# Editing a nanobody against a TusA family sulfurtransferase

A cysteine sits in a loop of our target, a TusA family sulfurtransferase from Natrialbaceae. Beside it, two helices present hydrophobic side chains, several acids and a lysine. We followed a nanobody through successive edits against this surface. All structures and binding effects here were computed, not measured in a laboratory.

Target sequence: MTDARNPDVTIDSRDASCPGPLIDLIGKVKGLDAGTVVELQPTERNSTTDVPEWLEEAGYDLVDIEERNEYWSIYLEVN

Starting nanobody: DVQLQASGGGSVQAGGSLRLSCVASQNISDLDAMGWYRQVPGSQRERVALIVGSRPFYAGSVEGRFTISRDNAKNSIYLQMNNLKPEDSAVYYCRAFGDGDYWGQGTQVTVSS

The predicted pose of the binder on its target:
């Protein structure tokens, strides 16, 4: 089990406005193996709602969400 | 591999409405996301509205005035643009996300004061 704060892949979406971080995530996860832990880094609080809702619809596992100083870290696992 | 054909642009007075259409050459139910972008000469294309999965997203400047919708039977998405303002004048482009990143031809929207 990979530590949620030690992801295999990090997607920096800090310059993107919603839903840009979600689009970045969708583009990256299609090529990733099951068990890969991904960290997505948006700057808007709306992503902390929109991304988990998409993960549930798409069947991915939400691992954790951490608030940082000027952005959020959303951790998910590819299944 | 996906072809997108956008239409419905035109000239309208401020406060008016237009409906843009975008027809895809493949089943849109297989696409991850589709939506509309617009561009004013000298600027980059800006995102206007997207459908991602089953969820719509809007730029703040158009929220409450524009509505994106999808008709899977016609392989089409639409942008209903109400209460149009001169700052909405732009070339509008349809975009799709699937096994690649696809763009349609632009359709001009011109809003007169």
């Amino acid at each position: 089990m990979t530590d949620a704060r030690n992801p295999d892949v990090t997607i920096d979406s800090r310059d993107a406005s919603c839903p840009g971080p979600l689009i970045d995530l969708i583009g990256k996860v299609k090529g990733l193996d099951a068990g890969t832990v991904v960290e997505l880094q948006p700057t808007e609080r709306n992503s902390t709602t929109d991304v988990p809702e998409w993960l549930e619809e798409a069947g991915y596992d939400l691992v954790d969400i951490e608030e940082r100083n000027e952005y959020w870290s959303i951790y998910l696992e590819v299944n | 591999d996906v072809q997108l054909q956008a239409s419905g642009g035109g000239s309208v007075q401020a406060g008016g409405s237009l409906r843009l259409s975008c027809v895809a050459s493949q089943n849109i139910s297989d696409l991850d996301a589709m939506g509309w972008y617009r561009q004013v000469p000298g600027s980059q294309r800006e995102r206007v509205a997207l459908i991602v999965g089953s969820r719509p997203f809007y730029a703040g400047s158009v929220e409450g005035r524009f509505t994106i919708s999808r008709d899977n039977a016609k392989n089409s998405i639409y942008l209903q643009m109400n209460n149009l303002k001169p700052e909405d004048s732009a070339v509008y482009y349809c975009r799709a996300f699937g096994d690649g990143d696809y763009w349609g031809q632009g359709t001009q929207v011109t809003v007169s004061s």

Residues are numbered sequentially along each chain, not by an antibody scheme.

At the start, the binder's CDR2 loop supplied most of the interface through L50, V52, S54, R55 and F57. Its D32 in CDR1 and F97 in CDR3 also touched the target, and framework residue R47 hydrogen-bonded to the backbone of target S17. Each variant was built on and compared with the best design so far, called the reference.

## S54L and F57D

Binder S54 hydrogen-bonded to target E57, while binder F57 rested against target C18, P19, L22 and D50. The predicted effect of S54L with F57D, judged against the reference, was a reduction in binding. No reliable pose emerged. Leucine lacks serine's hydroxyl, and aspartate may have been repelled by target D50.

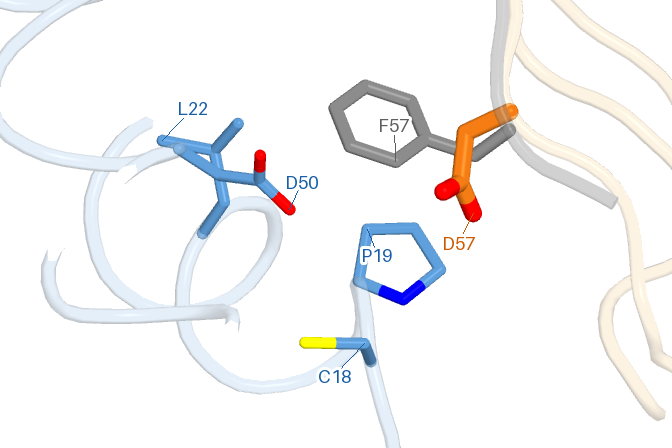
Binder edit F57D beside target C18, P19, L22 and D50, with the old side chain gray, the new one orange and target residues blue. Dashes in these pictures mark polar contacts in a single prediction; a bond that most other predictions lack is treated as absent in the text.

## V52S and F57N

These edits put polar groups in place of binder F57 and of V52, which touched target L22 and W54. In this mutant, predicted binding was diminished. Its placement was uncertain, but both edits plausibly gave up hydrophobic packing.

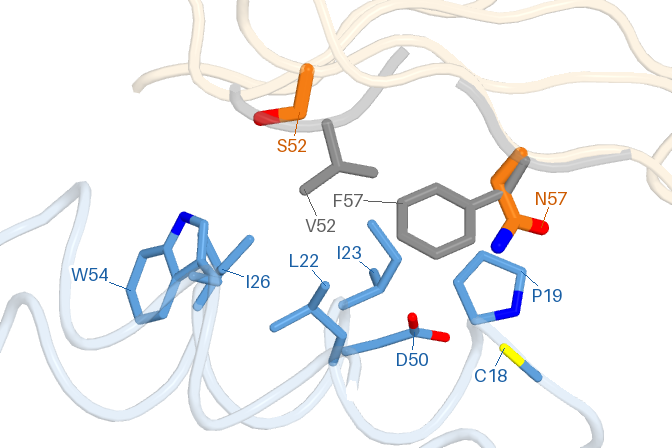
F57N and V52S, laid onto the reference pose, near target P19, L22, D50 and W54.

## R55H and F57E

Binder R55 formed salt bridges with target D50 and E53, and binder F57 shared the D50 contact. The R55H and F57E variant was predicted to be a worse binder than the reference. It had no dependable pose. Removing a positive charge and adding a negative one probably suited this acidic patch poorly.

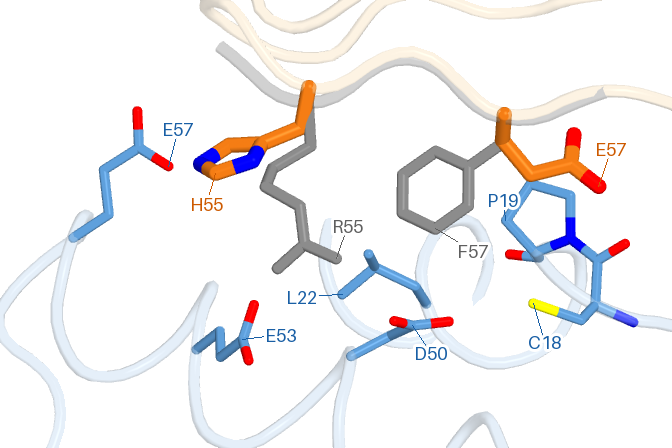
F57E and R55H, laid onto the reference pose, near target P19, D50 and E53.

## V52I

V52I added one carbon to the binder valine that lay against target L22 and W54. The edit boosted predicted affinity, and this variant became the reference. Isoleucine touched target P19 and L22, suggesting that a slightly longer branched side chain fitted the hydrophobic surface better.

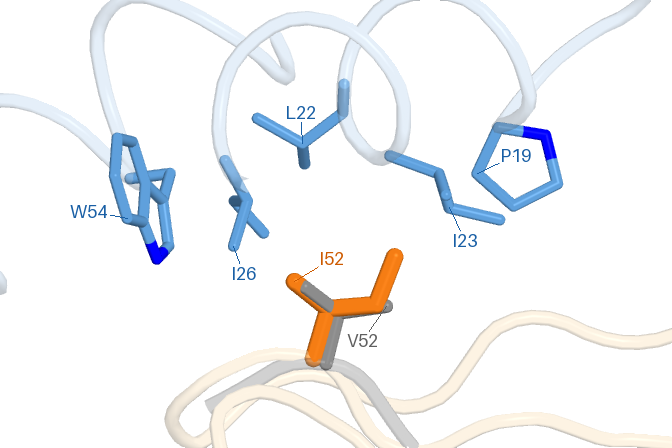
V52I among target P19, L22, I23, I26 and W54.

## G53R and S54D

Binder G53 only grazed target W54 and E57, while its neighbor S54 hydrogen-bonded to that glutamate through both backbone and side chain. The binder bearing G53R and S54D was expected to stick less well than the reference. The arginine gained a salt bridge to target E53 and leaned on E57, but the aspartate held no steady contact. The new bridge apparently could not repay the lost hydrogen bonds.

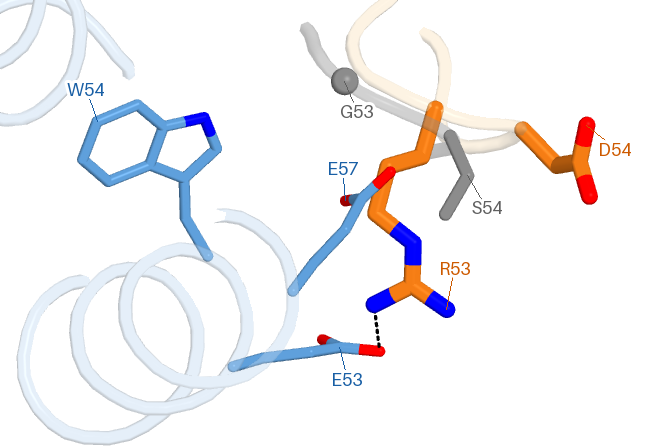
G53R and S54D beside target E53, W54 and E57.

## S54R and F57G

S54R replaced the binder serine bonded to target E57, and F57G removed the ring covering target P19. The computed effect was a large reduction in binding relative to the reference. The complex could not be modelled with confidence, though glycine would have left nothing to replace the ring's packing.

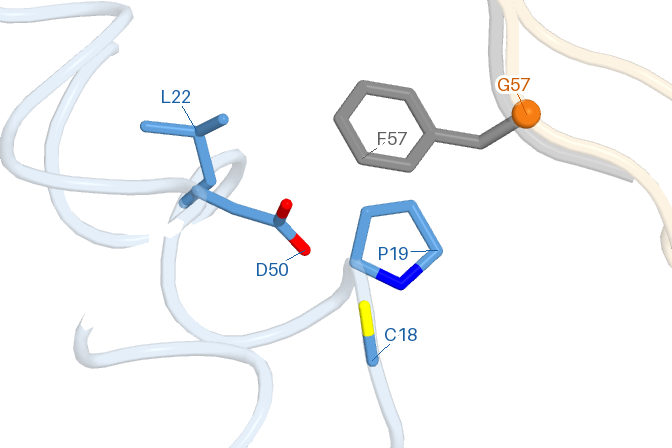
F57G, laid onto the reference pose, near target C18, P19, L22 and D50.

## F57I and F97Y

Two binder phenylalanines changed together: F57, by the target's cysteine loop, and F97, against target I23. Predicted binding of the mutant was greatly diminished. Without a trustworthy pose, the cause stayed unclear. Losing a flat ring or bringing a hydroxyl to a hydrophobic contact could each have hurt.

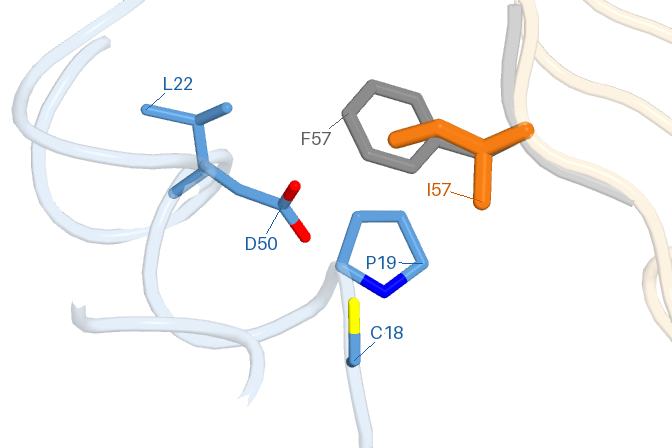
F57I, laid onto the reference pose, near target C18, P19, L22 and D50.

## S54Y and R55Y

Binder S54 and R55 together engaged the target's acidic D50, E53 and E57. With tyrosine at both positions, the variant was modelled as a worse binder than the reference. No convincing pose was found. Two bulky, neutral rings were probably poor substitutes for a small hydrogen-bond donor and a positive charge.

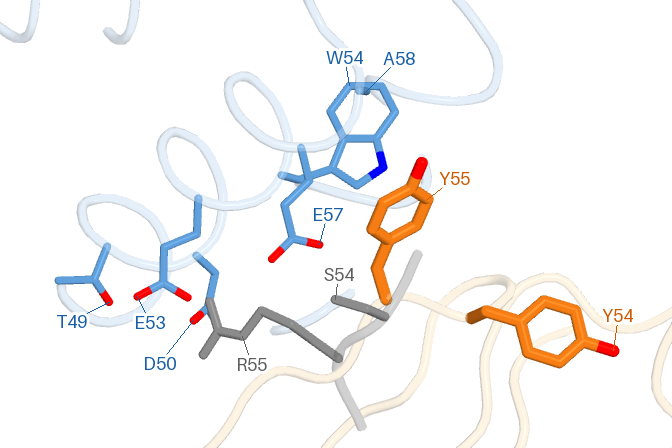
R55Y and S54Y near target D50, E53, W54 and E57.

## D32E and L50H

Binder D32 touched target I26 and formed a salt bridge with K30, while binder L50 lay against target I23. D32E with L50H compromised predicted affinity. The glutamate kept the bridge but left I26, and the histidine still touched I23.

Elsewhere, binder F97 gained target I26, but binder R47 lost a contact with target P19, and binder S54 lost both hydrogen bonds to target E57. Such scattered changes suggested that the whole nanobody had shifted.

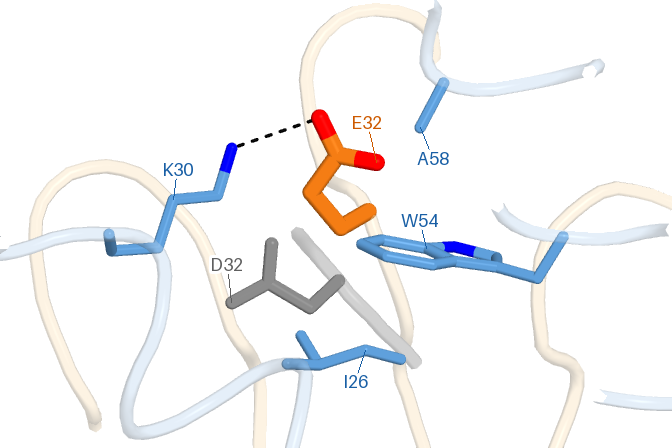
D32E near target I26, K30, W54 and A58.

## R55K and F97L

Binder R55 bridged target D50 and E53 and also packed against the latter, while binder F97 rested on target I23. The binder bearing R55K and F97L was predicted to stick better than the reference, and both edits were carried forward alongside V52I. Lysine kept both salt bridges, whereas leucine only brushed I23. These contacts did not explain the gain, and neither edit was tested alone.

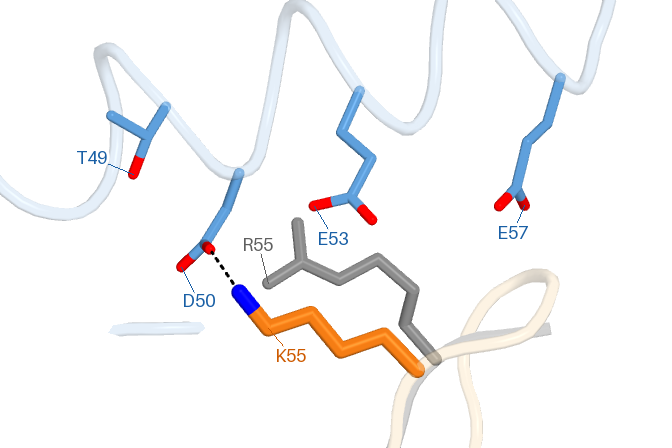
R55K near target T49, D50, E53 and E57.

## G53K

G53K put a long, positive side chain on the binder glycine that skimmed target W54 and E57. Its predicted effect, judged against the new reference, was a reduction in binding. Lysine packed against target E57, but binder S54 lost its backbone hydrogen bond to that residue. A side chain here may have pushed the loop out of position.

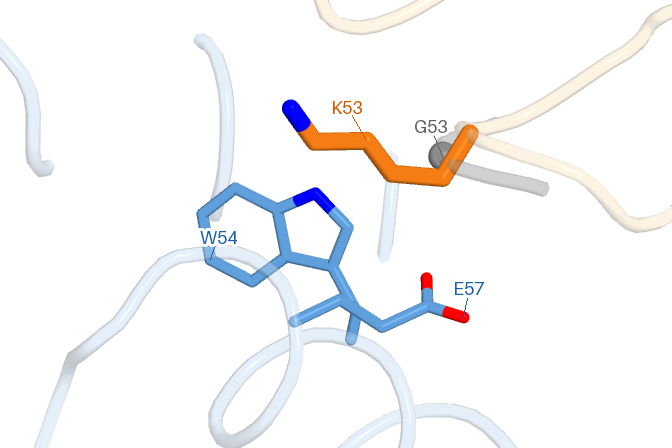
G53K beside target W54 and E57.

## I52Y

In the current reference, binder I52 nestled against target P19, L22 and W54. With I52Y, computed binding was sharply diminished. The nanobody could not be placed reliably, and the likeliest reading was that tyrosine was too large for the space.

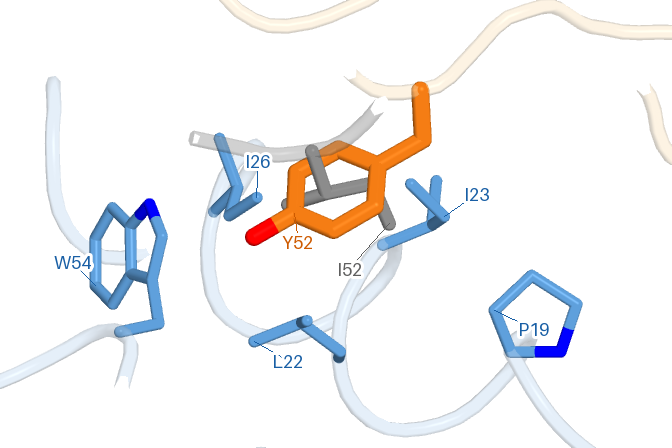
I52Y among target P19, L22, I23, I26 and W54.

## G53Y

G53Y placed a ring where the binder's glycine had made only glancing contact with target W54 and E57. The variant was predicted to be a far worse binder than the reference. Tyrosine lay against target E57, and binder S54 lost both hydrogen bonds to it. As with lysine, the added contact seemed to come at a neighbor's expense.

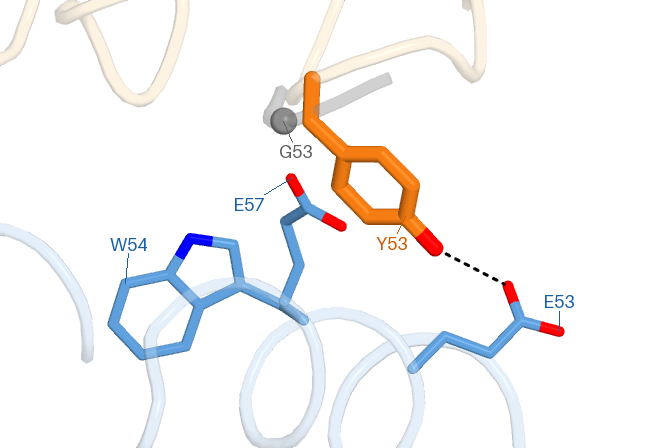
G53Y beside target E53, W54 and E57.

## G53Y and F57L

This variant paired G53Y with F57L, replacing the binder ring that now touched target C18, P19 and D50. The pair severely compromised predicted affinity. G53Y alone had done so too, but this time there was also no credible pose, hinting that the phenylalanine helped seat the nanobody.

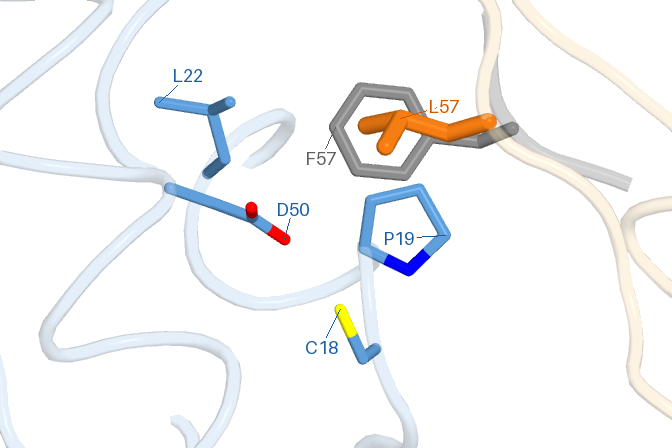
F57L near target C18, P19, L22 and D50.

## D32L and F57Y

Binder D32 touched target I26 and W54 and paired with K30, while binder F57 covered target C18, P19 and D50. The binder bearing D32L and F57Y was expected to stick less well than the reference. Both new residues kept the packing, and tyrosine added a hydrogen bond to target D50. The lost K30 salt bridge was a plausible cause, although the two edits were not separated.

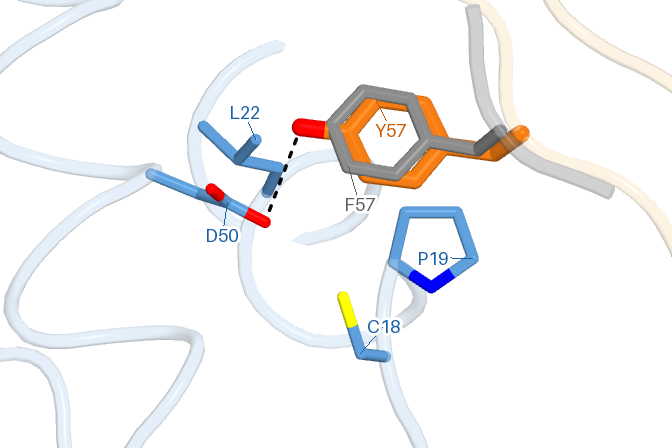
F57Y near target C18, P19, L22 and D50.

## F57L and G98L

Leucines replaced binder F57, at the target's cysteine loop, and binder G98, a CDR3 residue just within reach of target K30. The modelled effect was a large reduction in binding against the reference. The pose was unresolved. Loss of the ring, loss of glycine's flexibility or both could have been responsible.

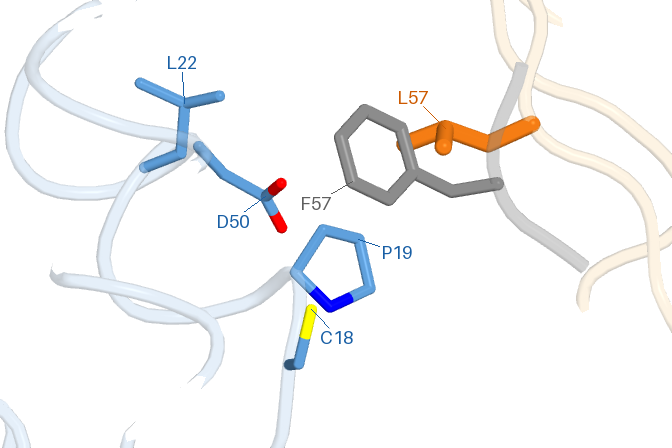
F57L beside target C18, P19, L22 and D50.

## I52L

I52L moved a branch point in the binder side chain that touched target P19, L22 and W54. Predicted binding of this mutant was greatly diminished. Leucine kept target P19 and L22, left W54, and reached I23 and I26. Those contacts alone did not explain the drop. Shape may have mattered, since valine and isoleucine both branch one carbon closer to the backbone than leucine does.

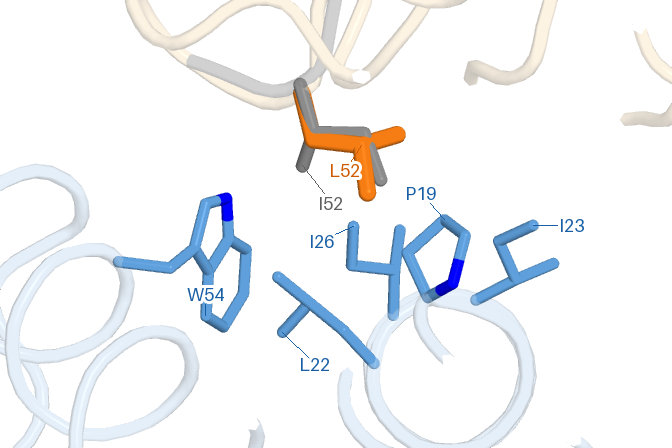
I52L among target P19, L22, I23, I26 and W54.

## D32G and F57V

These edits shrank binder D32, which met target I26, K30 and W54, and binder F57, which met target C18, P19 and D50. The variant was computed to be a much worse binder than the reference. No dependable arrangement emerged, perhaps because a salt bridge and a broad packing surface had been removed at once.

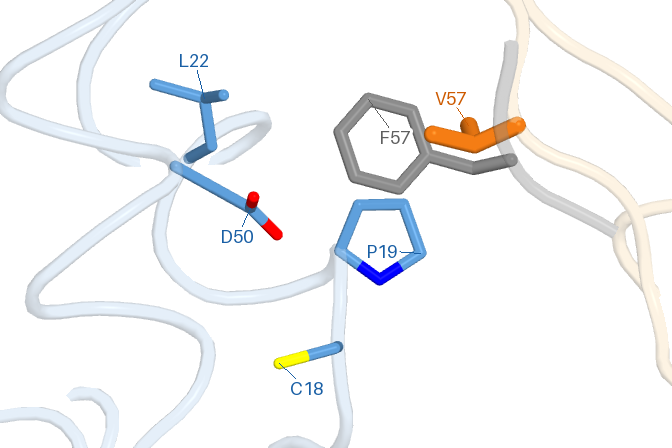
F57V near target C18, P19, L22 and D50.

## A33L and D99E

Neither binder A33 in CDR1 nor D99 in CDR3 had a steady contact with the target. A33L with D99E boosted predicted affinity, and the variant became the reference. Leucine reached target I23 and glutamate lightly touched target K30, while binder I52 lost its contact with target W54. The added hydrophobic packing was a plausible source of the gain, but neither edit was isolated.

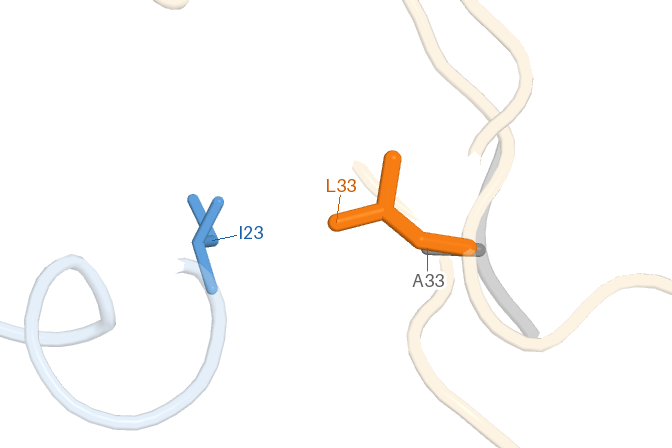
A33L beside target I23.

## The resulting design

The best design carried A33L, V52I, R55K, F97L and D99E. It was predicted to bind far better than the starting nanobody, with moderate confidence in the modelled interface.

Final sequence: DVQLQASGGGSVQAGGSLRLSCVASQNISDLDLMGWYRQVPGSQRERVALIIGSKPFYAGSVEGRFTISRDNAKNSIYLQMNNLKPEDSAVYYCRALGEGDYWGQGTQVTVSS

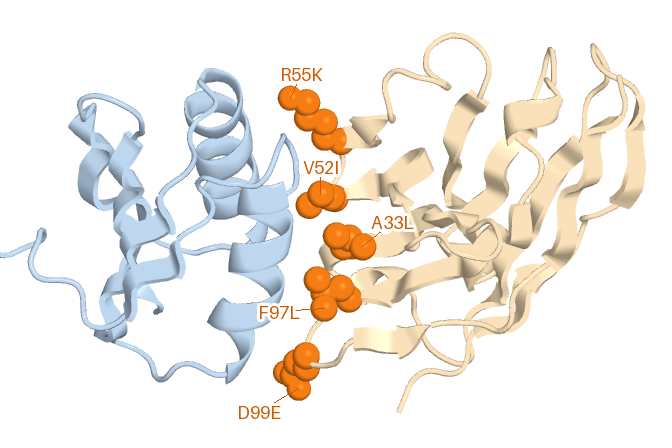
The whole final complex, with the target pale blue, the binder pale orange and side chains that differ from the start as orange spheres.

## What this target wants from a binder

The predictions favored hydrophobic cover over target P19, L22, I23 and I26. Isoleucine did best at binder position 52, ahead of valine, while leucine and tyrosine did far worse. In the final model, binder L33, R47 and L50 gathered around target I23, binder L97 lay against target I26 and G27, and binder F57 covered target P19 and D50. Every variant that replaced F57 fared worse, always with a second edit present. Only the one with tyrosine kept a reliable pose, which argued for an aromatic ring there.

Around that core, the predictions favored complementary polar groups: aspartate at binder 32 for target K30, a positive side chain at binder 55 for target D50 and E53, and serine at binder 54 for target E57. Binder R47 also kept its hydrogen bond to the backbone of target S17.

They disfavored replacing binder G53 with a large side chain, putting an acid at binder 54 or 57 near the target's own acids, and giving up existing salt bridges. Several variants gained a contact yet lost predicted affinity, so a new contact had to be weighed against those it displaced.